Engineer: The target is a HEAT repeat domain-containing protein from Sphingomonadaceae, with this sequence: MQAKEARYLTEEAPLREDLRRLGFSVKWVWDFVNAKENYYVSAVPTLINHLKRPYSDEIREGIARALAIKEARGVAGTAILAVLEEDGLSDQLRWALANTLTTVADRSNKDEIKKLLRVETNKQVADRLNRALKTAVKP

The starting design is a 92-residue minibinder: SSEIKFAIRLFALRIRFIFLSRRFRRRYRRAVRRNEGNPELDEQIERTKSNIESIFDFIEKNQLGMDEESRENQLDRLENHIDFLEYLIERM

The predicted pose of the binder on its target:
């Protein structure tokens, strides 16, 4: 556990630096996930940029979970869908990405969510994609 | 009224959290009995439970000072953490 945590802290340094320049001092991105308030809305574009980077699944999961705020609706969905198309993602990362879509999907994401849902074999991820489709079609 | 809807939703989320906590205890005991423990998953579950408890405490202490949008944001955040807790427990 301690060696794994140290590796994550080193790997996440580029994200922390970009966040620091925006005025956010966090130990790691999961601090946003566990925060009592959504104080990091201005970091959403930075989080989207880093979501696309080949971080380990645990860091990408934290970024995906941090993006699950209503202020990212219409902004984050395309990047989340692009990551969901990657091969080799863990089930937990795929769940987190699909879960964030339940908050941030908009109408432009509808067709891609339907495509992903047709081939999804994990029932928990499929449930999240189904709920995301409902969010996507809301006005 | 929005205040009544807020109270009903908050109560429903608390009941859901209580039942998930009971499910966790049952699955934890089963995993120990089967010598199938997963310490990383267990730690993640406990941390998530602690965060959910903190969000409930924050809402309880601050709800009178929140406008409707802030209350809705807190319920959404609370529900998101509870959804994640459920996912983790279902992996046990």
């Amino acid at each position: 556990m301690q060696a794994k945590e140290a590796r994550y802290l080193t790997e996440e340094a580029p994200l922390r630096e970009d966040l620091r320049r925006l005025g956010f001092s966090v130990k790691w991105v999961w601090d946003f996930v566990n925060a009592k308030e959504n104080y990091y809305v201005s970091a959403v574009p930075t989080l989207i940029n880093h979501l696309k980077r080949p971080y380990s699944d645990e860091i990408r999961e934290g970024i995906a979970r941090a993006l699950a705020i209503k202020e990212a609706r219409g902004v984050a969905g395309t990047a989340i869908l692009a990551v969901l198309e990657e091969d080799g993602l863990s089930d937990q990362l795929r769940w987190a990405l699909a879960n964030t879509l339940t908050t941030v999907a908009d109408r432009s994401n509808k067709d891609e969510i339907k495509k992903l849902l047709r081939v999804e074999t994990n029932k928990q991820v499929a449930d999240r994609l189904n709920r995301a489709l409902k969010t996507a079609v809301k006005p | 009224s929005s205040e009544i809807k807020f109270a009903i939703r908050l109560f429903a989320l608390r009941i859901r959290f209580i039942f998930l906590s009971r499910r966790f205890r049952r699955r934890y005991r089963r995993a120990v009995r089967r010598n199938e423990g997963n310490p990383e998953l267990d730690e993640q579950i406990e941390r998530t439970k602690s965060n959910i408890e903190s969000i409930f405490d924050f809402i309880e202490k601050n709800q009178l000072g929140m406008d409707e949008e802030s209350r809705e944001n807190q319920l959404d955040r609370l529900e998101n953490h509870i959804d994640f807790l459920e996912y983790l427990i279902e992996r046990m």

How does it sit?

Analyst: The structures and binding changes I describe come from computation, not observation. The binder mainly uses its third helix. Its Asp83, Phe84 and Tyr87 gather around the target's Trp95, while Tyr87 and Arg91 hydrogen-bond to the target's Gln92. Further along, its Gln74 and Arg77 hold the backbone of the target loop carrying Lys36, and Phe58, from the second helix, rests against that lysine.

Engineer: How does Asp83Glu/Phe84Met look for binding?

Analyst: Very poor; predicted binding deteriorates sharply. The binder's Asp83 originally touches the target's Trp95 and forms a salt bridge with Arg128, while Phe84 lies against Arg65 and Trp95. The mutant cannot be placed reliably, so I can't describe new contacts or blame either mutation. The starting design remains our working design.

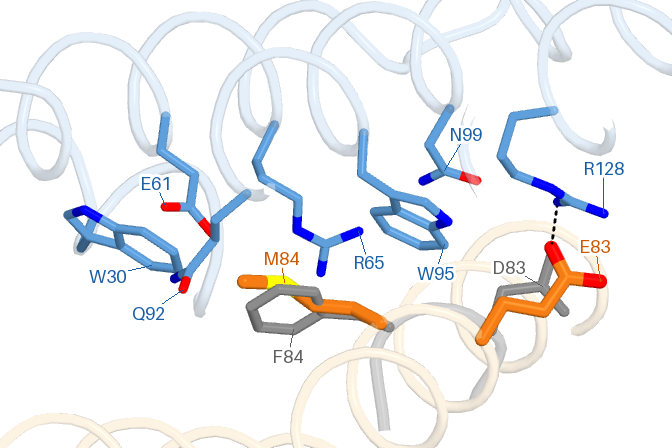
Asp83Glu/Phe84Met near the target's Arg65, Trp95 and Arg128, with old side chains gray, new ones orange and target residues blue. The close-ups each come from a single predicted structure, whose polar contacts are dashed; the description keeps to bonds found in a majority of the models.

Engineer: Is the Leu88Val variant predicted to bind the target more strongly?

Analyst: No, it appears to bind more weakly, and is dropped. The binder's Leu88 only grazes the target's Gln92, and the shorter valine makes no lasting contact. The binder's Gln74 also loses its hydrogen bond to the target's Lys36 backbone, hinting at a shift beyond the mutated site.

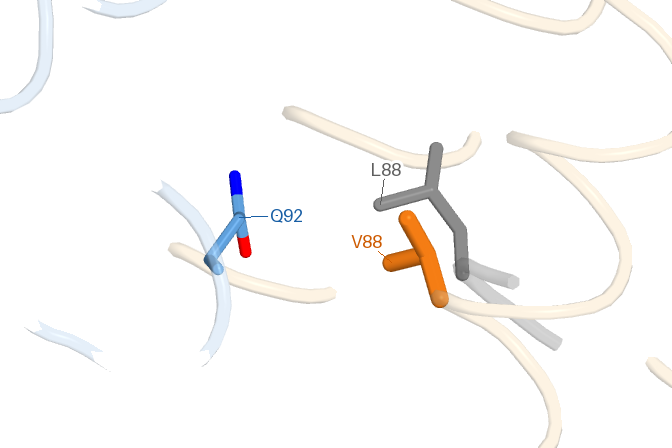
Leu88Val beside the target's Gln92.

Engineer: Should I expect Glu43Leu/Phe84Leu to leave binding intact, or change it?

Analyst: Expect a large change for the worse. The binder's Glu43 merely brushes the target's Met1, whereas Phe84 sits against Arg65 and Trp95. Losing that ring is a plausible cause, but the mutations come together and the modelled complex is too uncertain to show new contacts. Neither is kept.

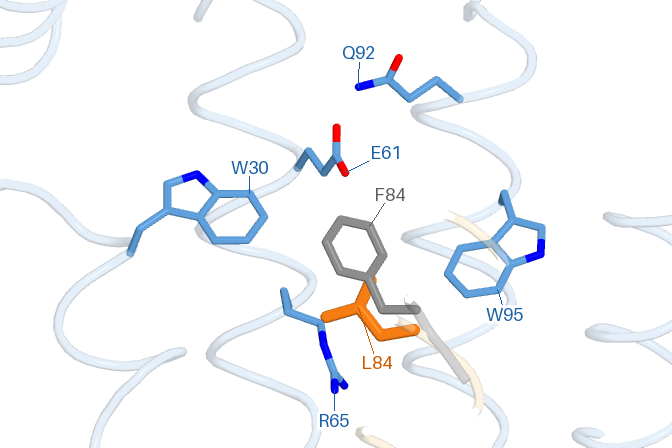
Phe84Leu near the target's Arg65, Gln92 and Trp95.

Engineer: Is the effect of Glu40Val/Glu43Ile on affinity positive, negative, or null?

Analyst: Negative in the prediction, so we leave both behind. The binder's Ile43 settles against the target's Met1, but Val40 hardly reaches the target's Lys4, with which Glu40 forms a salt bridge. The added nonpolar contact may not repay the lost charge pairing.

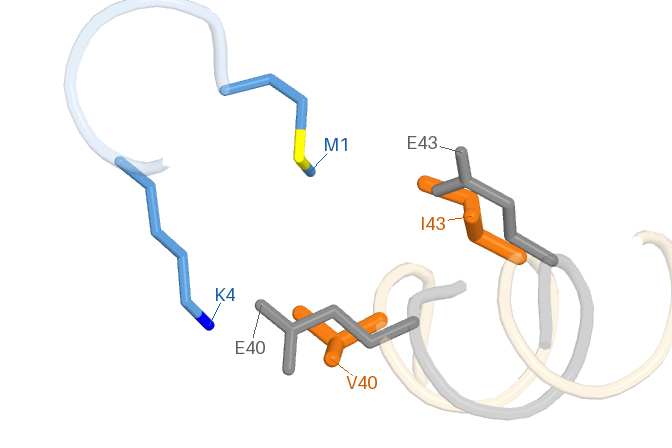
Glu40Val/Glu43Ile beside the target's Met1 and Lys4.

Engineer: If you tried Phe58Tyr in the binder, what outcome would you anticipate?

Analyst: An improvement in predicted binding. The ring still rests against the target's Lys36, and the new hydroxyl can donate a hydrogen bond to the target's Glu37. Adding a polar contact while preserving the packing probably explains the gain. Tyr58 joins the working design.

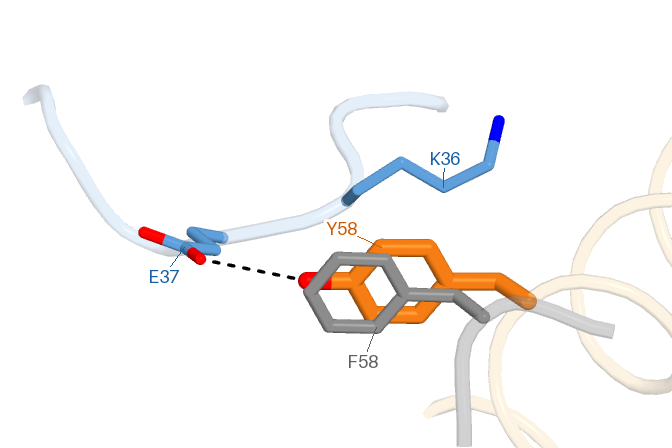
Phe58Tyr beside the target's Lys36 and Glu37.

Engineer: How does Glu72Asp/Asp83Asn look for binding?

Analyst: Promising: modelled binding improves, and both mutations carry forward. The binder's Asp72 just reaches the target's Lys70, where Glu72 has no persistent partner. Asn83 stays against the target's Trp95 but gives up the salt bridge to Arg128, and the binder's His81 now meets the target's Val33. A neutral amide may suit the tryptophan's surroundings better than a charge, though neither mutation can be credited alone.

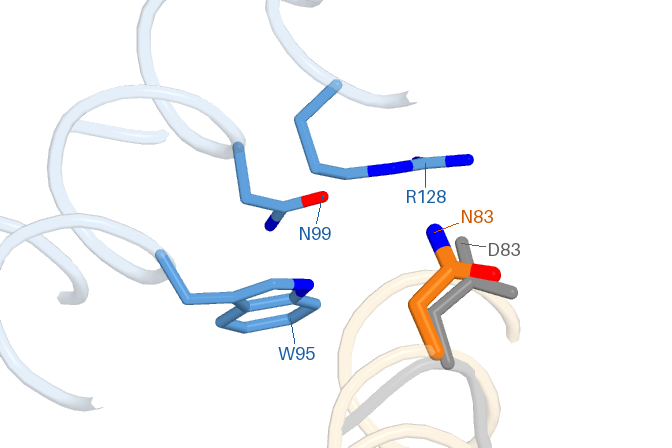
Asp83Asn near the target's Trp95, Asn99 and Arg128.

Engineer: Is Ser54Glu/Tyr87Phe predicted to bind more strongly?

Analyst: No, it appears to bind far more weakly. The binder's Ser54 hydrogen-bonds to the target's Lys36, but Glu54 finds no stable partner. Phe87 retains contact with the target's Gln92, Trp95 and Gln124 and adds Asp91, yet loses Tyr87's hydrogen bonds to the Gln92 backbone and to Gln124. Polar contacts vanish at both sites, so either could contribute. The pair is discarded.

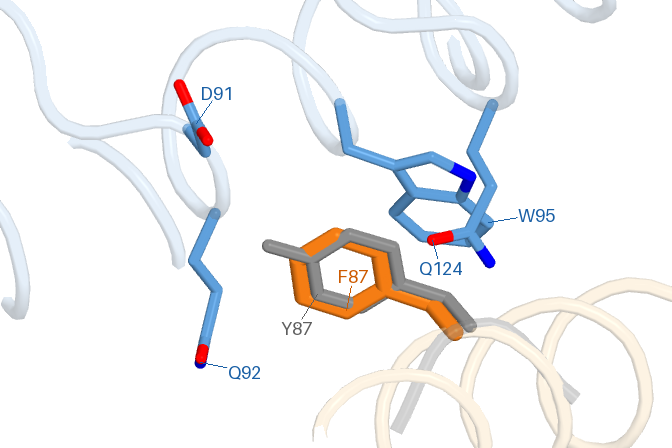
Tyr87Phe among the target's Asp91, Gln92, Trp95 and Gln124.

Engineer: Should I expect Phe84Ser to leave binding intact, or change it?

Analyst: Change it for the worse, by the prediction. In the working design, Phe84 spans the target's Arg65, Gln92 and Trp95. Serine hydrogen-bonds to Arg65 and still touches Trp95, but loses Gln92, and the backbone of the binder's Tyr87 lets go of the target's Gln124. A small polar group apparently cannot replace the ring's broad surface, so Phe84 stays.

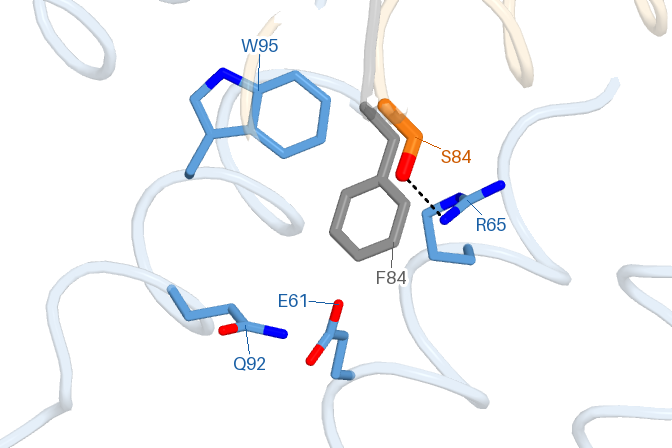
Phe84Ser near the target's Arg65, Gln92 and Trp95.

Engineer: Is the effect of Tyr87Phe/Leu88Met on affinity positive, negative, or null?

Analyst: Strongly negative, as computed. The binder's Phe87 keeps the ring contacts but not the hydrogen bonds to the target's Gln92 and Gln124, and Met88 loses leucine's light touch on Gln92. The binder's His81 gains a hydrogen bond to the target's Val33 backbone, evidently without compensating. The working design stands.

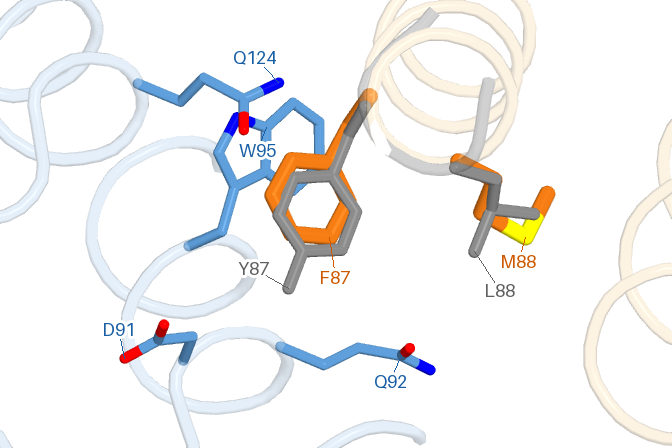
Tyr87Phe/Leu88Met near the target's Gln92, Trp95 and Gln124.

Engineer: What would you anticipate from Asn51Thr/Tyr87Gln?

Analyst: A steep decline in predicted binding, so neither is retained. The binder's Thr51 preserves the hydrogen bond to the target's Asn34 and adds some packing. Gln87, however, touches only the target's Trp95, abandoning Gln92 and Gln124. Hydrogen bonds rearrange along the binder's third helix, and its Phe84 loses Gln92 too. I suspect the missing ring at 87, though this pair doesn't isolate it.

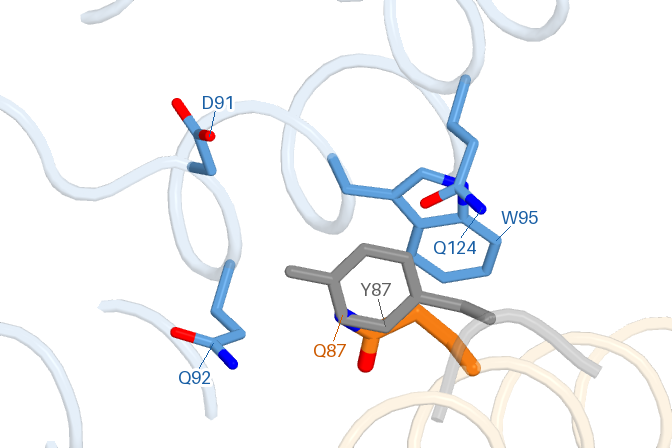
Tyr87Gln near the target's Gln92, Trp95 and Gln124.

Engineer: How does Phe84Glu/Tyr87His look for binding?

Analyst: Very poor; computed binding falls a long way, and no dependable arrangement emerges. Both binder rings that flank the target's Trp95 and Gln92 are replaced, one by a charge and one by a smaller, more polar ring. That plausibly strips away much of the nonpolar contact. We keep Phe84 and Tyr87.

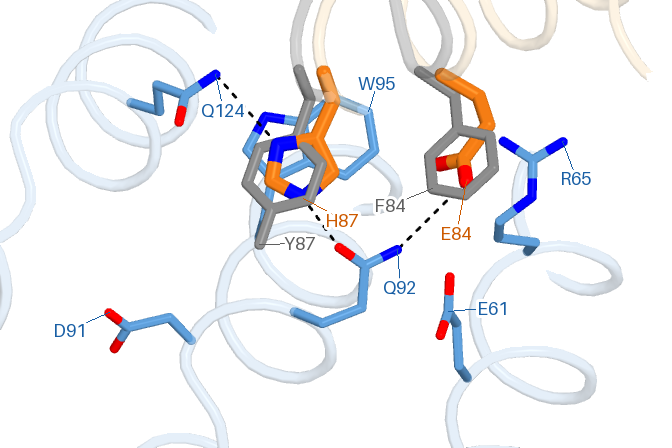
Phe84Glu/Tyr87His near the target's Arg65, Gln92, Trp95 and Gln124.

Engineer: Is Asp76Glu/Tyr87Val predicted to bind more strongly?

Analyst: No, much more weakly, and we pass it over. The binder's Asp76 has a salt bridge with the target's Lys70, which glutamate could in principle preserve. Valine lacks tyrosine's reach across the target's Gln92, Trp95 and Gln124, and is less comfortable in a helix. Those are only inferences, since the mutant's position on the target is unresolved.

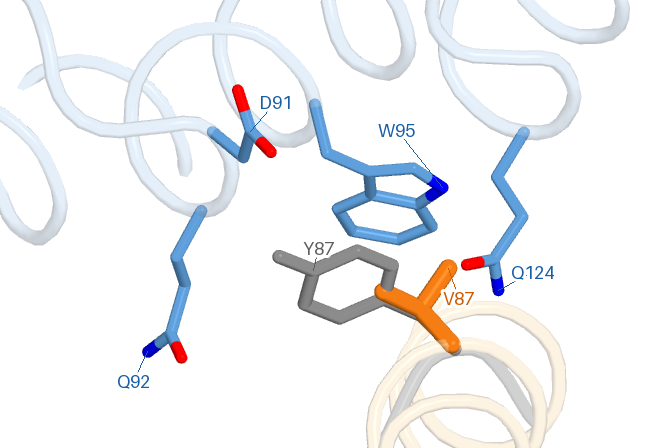
Tyr87Val, laid onto the earlier design's pose, near the target's Gln92, Trp95 and Gln124.

Engineer: Should I expect Tyr87Phe/Arg91Lys to leave binding intact, or change it?

Analyst: Expect it to weaken. The binder's Lys91 hydrogen-bonds to the target's Gln92 just as arginine does. Phe87 again keeps the packing and loses the hydrogen bonds, while the binder's Glu90 picks up contact with the target's Gln124. The missing bonds may matter, but the lysine could contribute too. The working design is unchanged.

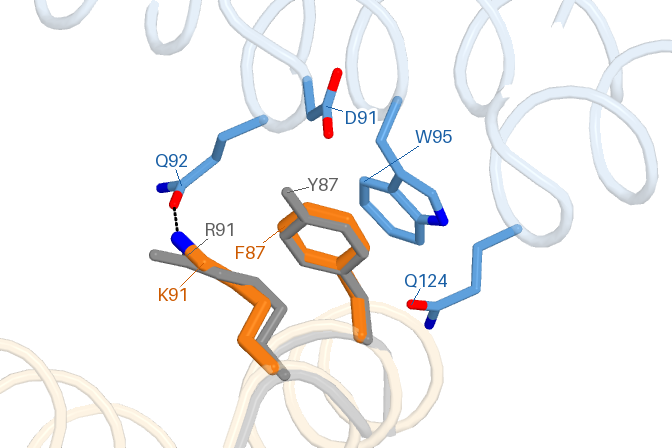
Tyr87Phe/Arg91Lys near the target's Gln92, Trp95 and Gln124.

Engineer: Is the effect of Asn73Tyr/Phe84Ile on affinity positive, negative, or null?

Analyst: Heavily negative in the prediction, so both go. The binder's Asn73 only skims the target's Asn38 and Lys70, whereas Tyr73 lies against Glu37 and Asn38 and hydrogen-bonds to the Ala35 backbone. But Ile84 keeps only the target's Arg65 and Trp95, losing Gln92. The binder's Tyr58 also loses its hydrogen bond to Glu37, and Tyr87 its bond to Gln124. The new contacts seem to come at the expense of established ones.

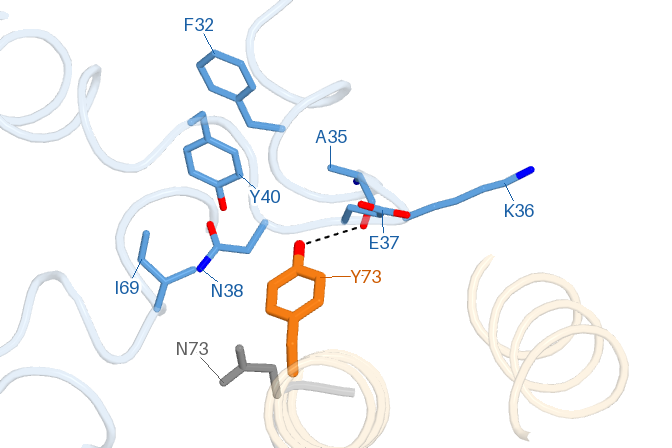
Asn73Tyr beside the target's Ala35, Glu37 and Asn38.

Engineer: If you tried Asn51Ile/Ile55Leu, what would you anticipate?

Analyst: An improvement in modelled binding, and both enter the working design. The binder's Ile51 gives up the hydrogen bond to the target's Asn34, but Leu55 reaches the target's Lys36, which Ile55 does not. The binder's Tyr58 now also leans on Glu37, and its Arg77 gains hydrogen bonds to the target's Phe32 and Val33 backbone. The pair seems to seat the binder more snugly around this loop, though their shares are unknown.

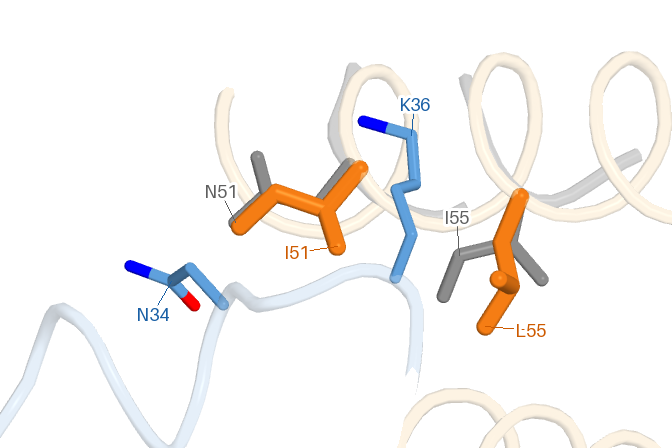
Asn51Ile/Ile55Leu beside the target's Asn34 and Lys36.

Engineer: How does Thr48Ala/Tyr87Phe look for binding?

Analyst: Unremarkable, with predicted binding about unchanged, so it isn't adopted. Neither residue at binder position 48 engages the target consistently. Phe87 keeps its packing and loses the hydrogen bonds as before, while the binder's Gln44 gains one to the target's Gln92. So tyrosine's hydroxyl isn't always needed. The new bond or the revised working design might compensate, but the contacts don't settle it.

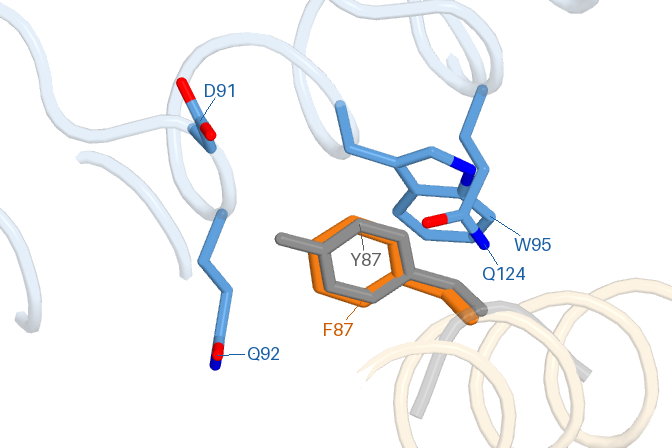
Tyr87Phe among the target's Asp91, Gln92, Trp95 and Gln124.

Engineer: Is Ser70Lys predicted to bind more strongly?

Analyst: No, it appears comparable, and we keep serine. The binder's Ser70 has no regular partner, while lysine lies along the target's Glu37 and forms a salt bridge with it. The binder's Arg77 also comes against Glu37. An exposed charge pair may gain little once it pays for displacing water and restraining a flexible side chain.

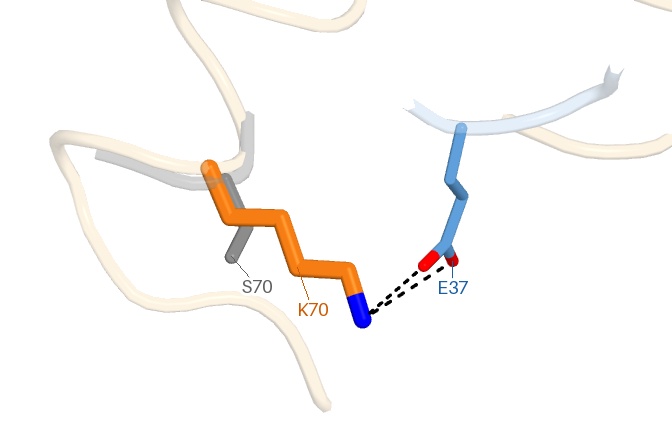
Ser70Lys beside the target's Glu37.

Engineer: Should I expect Ser54Glu to leave binding intact, or change it?

Analyst: Leave it essentially intact, by the prediction. The binder's hydrogen bond to the target's Lys36 becomes a salt bridge, apparently an even trade, so Ser54 stays. Glutamate finds no such partner in the earlier pairing with Tyr87Phe, which suggests its contacts depend on the surrounding sequence.

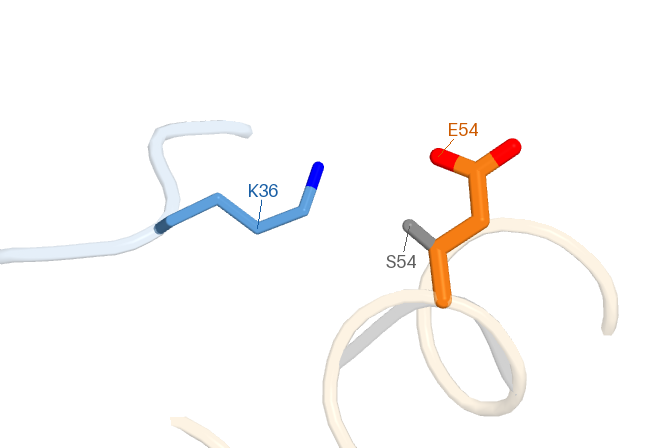
Ser54Glu beside the target's Lys36.

Engineer: Which design comes out best overall?

Analyst: The one carrying Asn51Ile/Ile55Leu/Phe58Tyr/Glu72Asp/Asp83Asn. It is predicted to bind far better than the starting design, with a confidently modelled interface. Its sequence is: SSEIKFAIRLFALRIRFIFLSRRFRRRYRRAVRRNEGNPELDEQIERTKSIIESLFDYIEKNQLGMDEESRDNQLDRLENHINFLEYLIERM

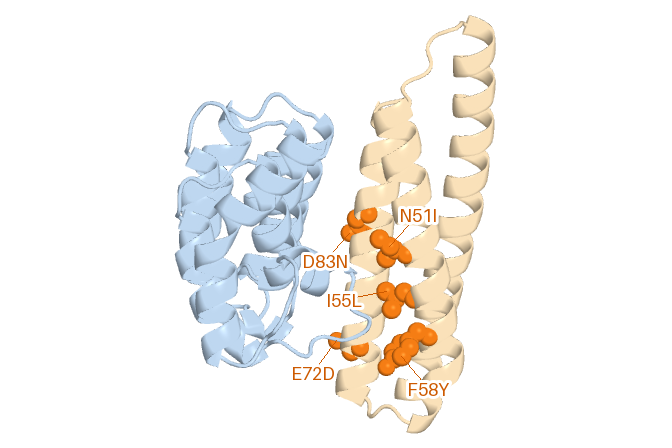
The whole final complex, with the target pale blue, the binder pale orange and side chains that differ from the start as orange spheres.

Engineer: So what does this target want from a binder?

Analyst: The predictions favor covering two patches. Around the target's Arg65, Gln92, Trp95 and Gln124, they favor large aromatic rings at binder positions 84 and 87. Every mutant replacing Phe84 fares worse, although only serine is assessed alone. Tyrosine is the safer choice at 87, with phenylalanine tolerated in one setting. Nearby, the best design has a neutral Asn83 against the target's Trp95 and bonded to Asn99, Arg91 bonded to the target's Gln92, and His81 reaching the target's Val33 and Arg65.

At the target's Lys36 loop, they favor nonpolar surface along the lysine, from the binder's Leu55 and Tyr58, with that tyrosine also bonding to Glu37. The binder's Gln74 and Arg77 supply hydrogen-bond donors for the target backbone there, and position 54 accepts serine or glutamate.

They argue against small or nonaromatic replacements at 84 and 87, shortening Leu88 to valine, and making Glu40 and Glu43 nonpolar together. Extra salt bridges to the loop bring no predicted gain, so the preference is for close packing and well-placed hydrogen bonds that leave both patches undisturbed.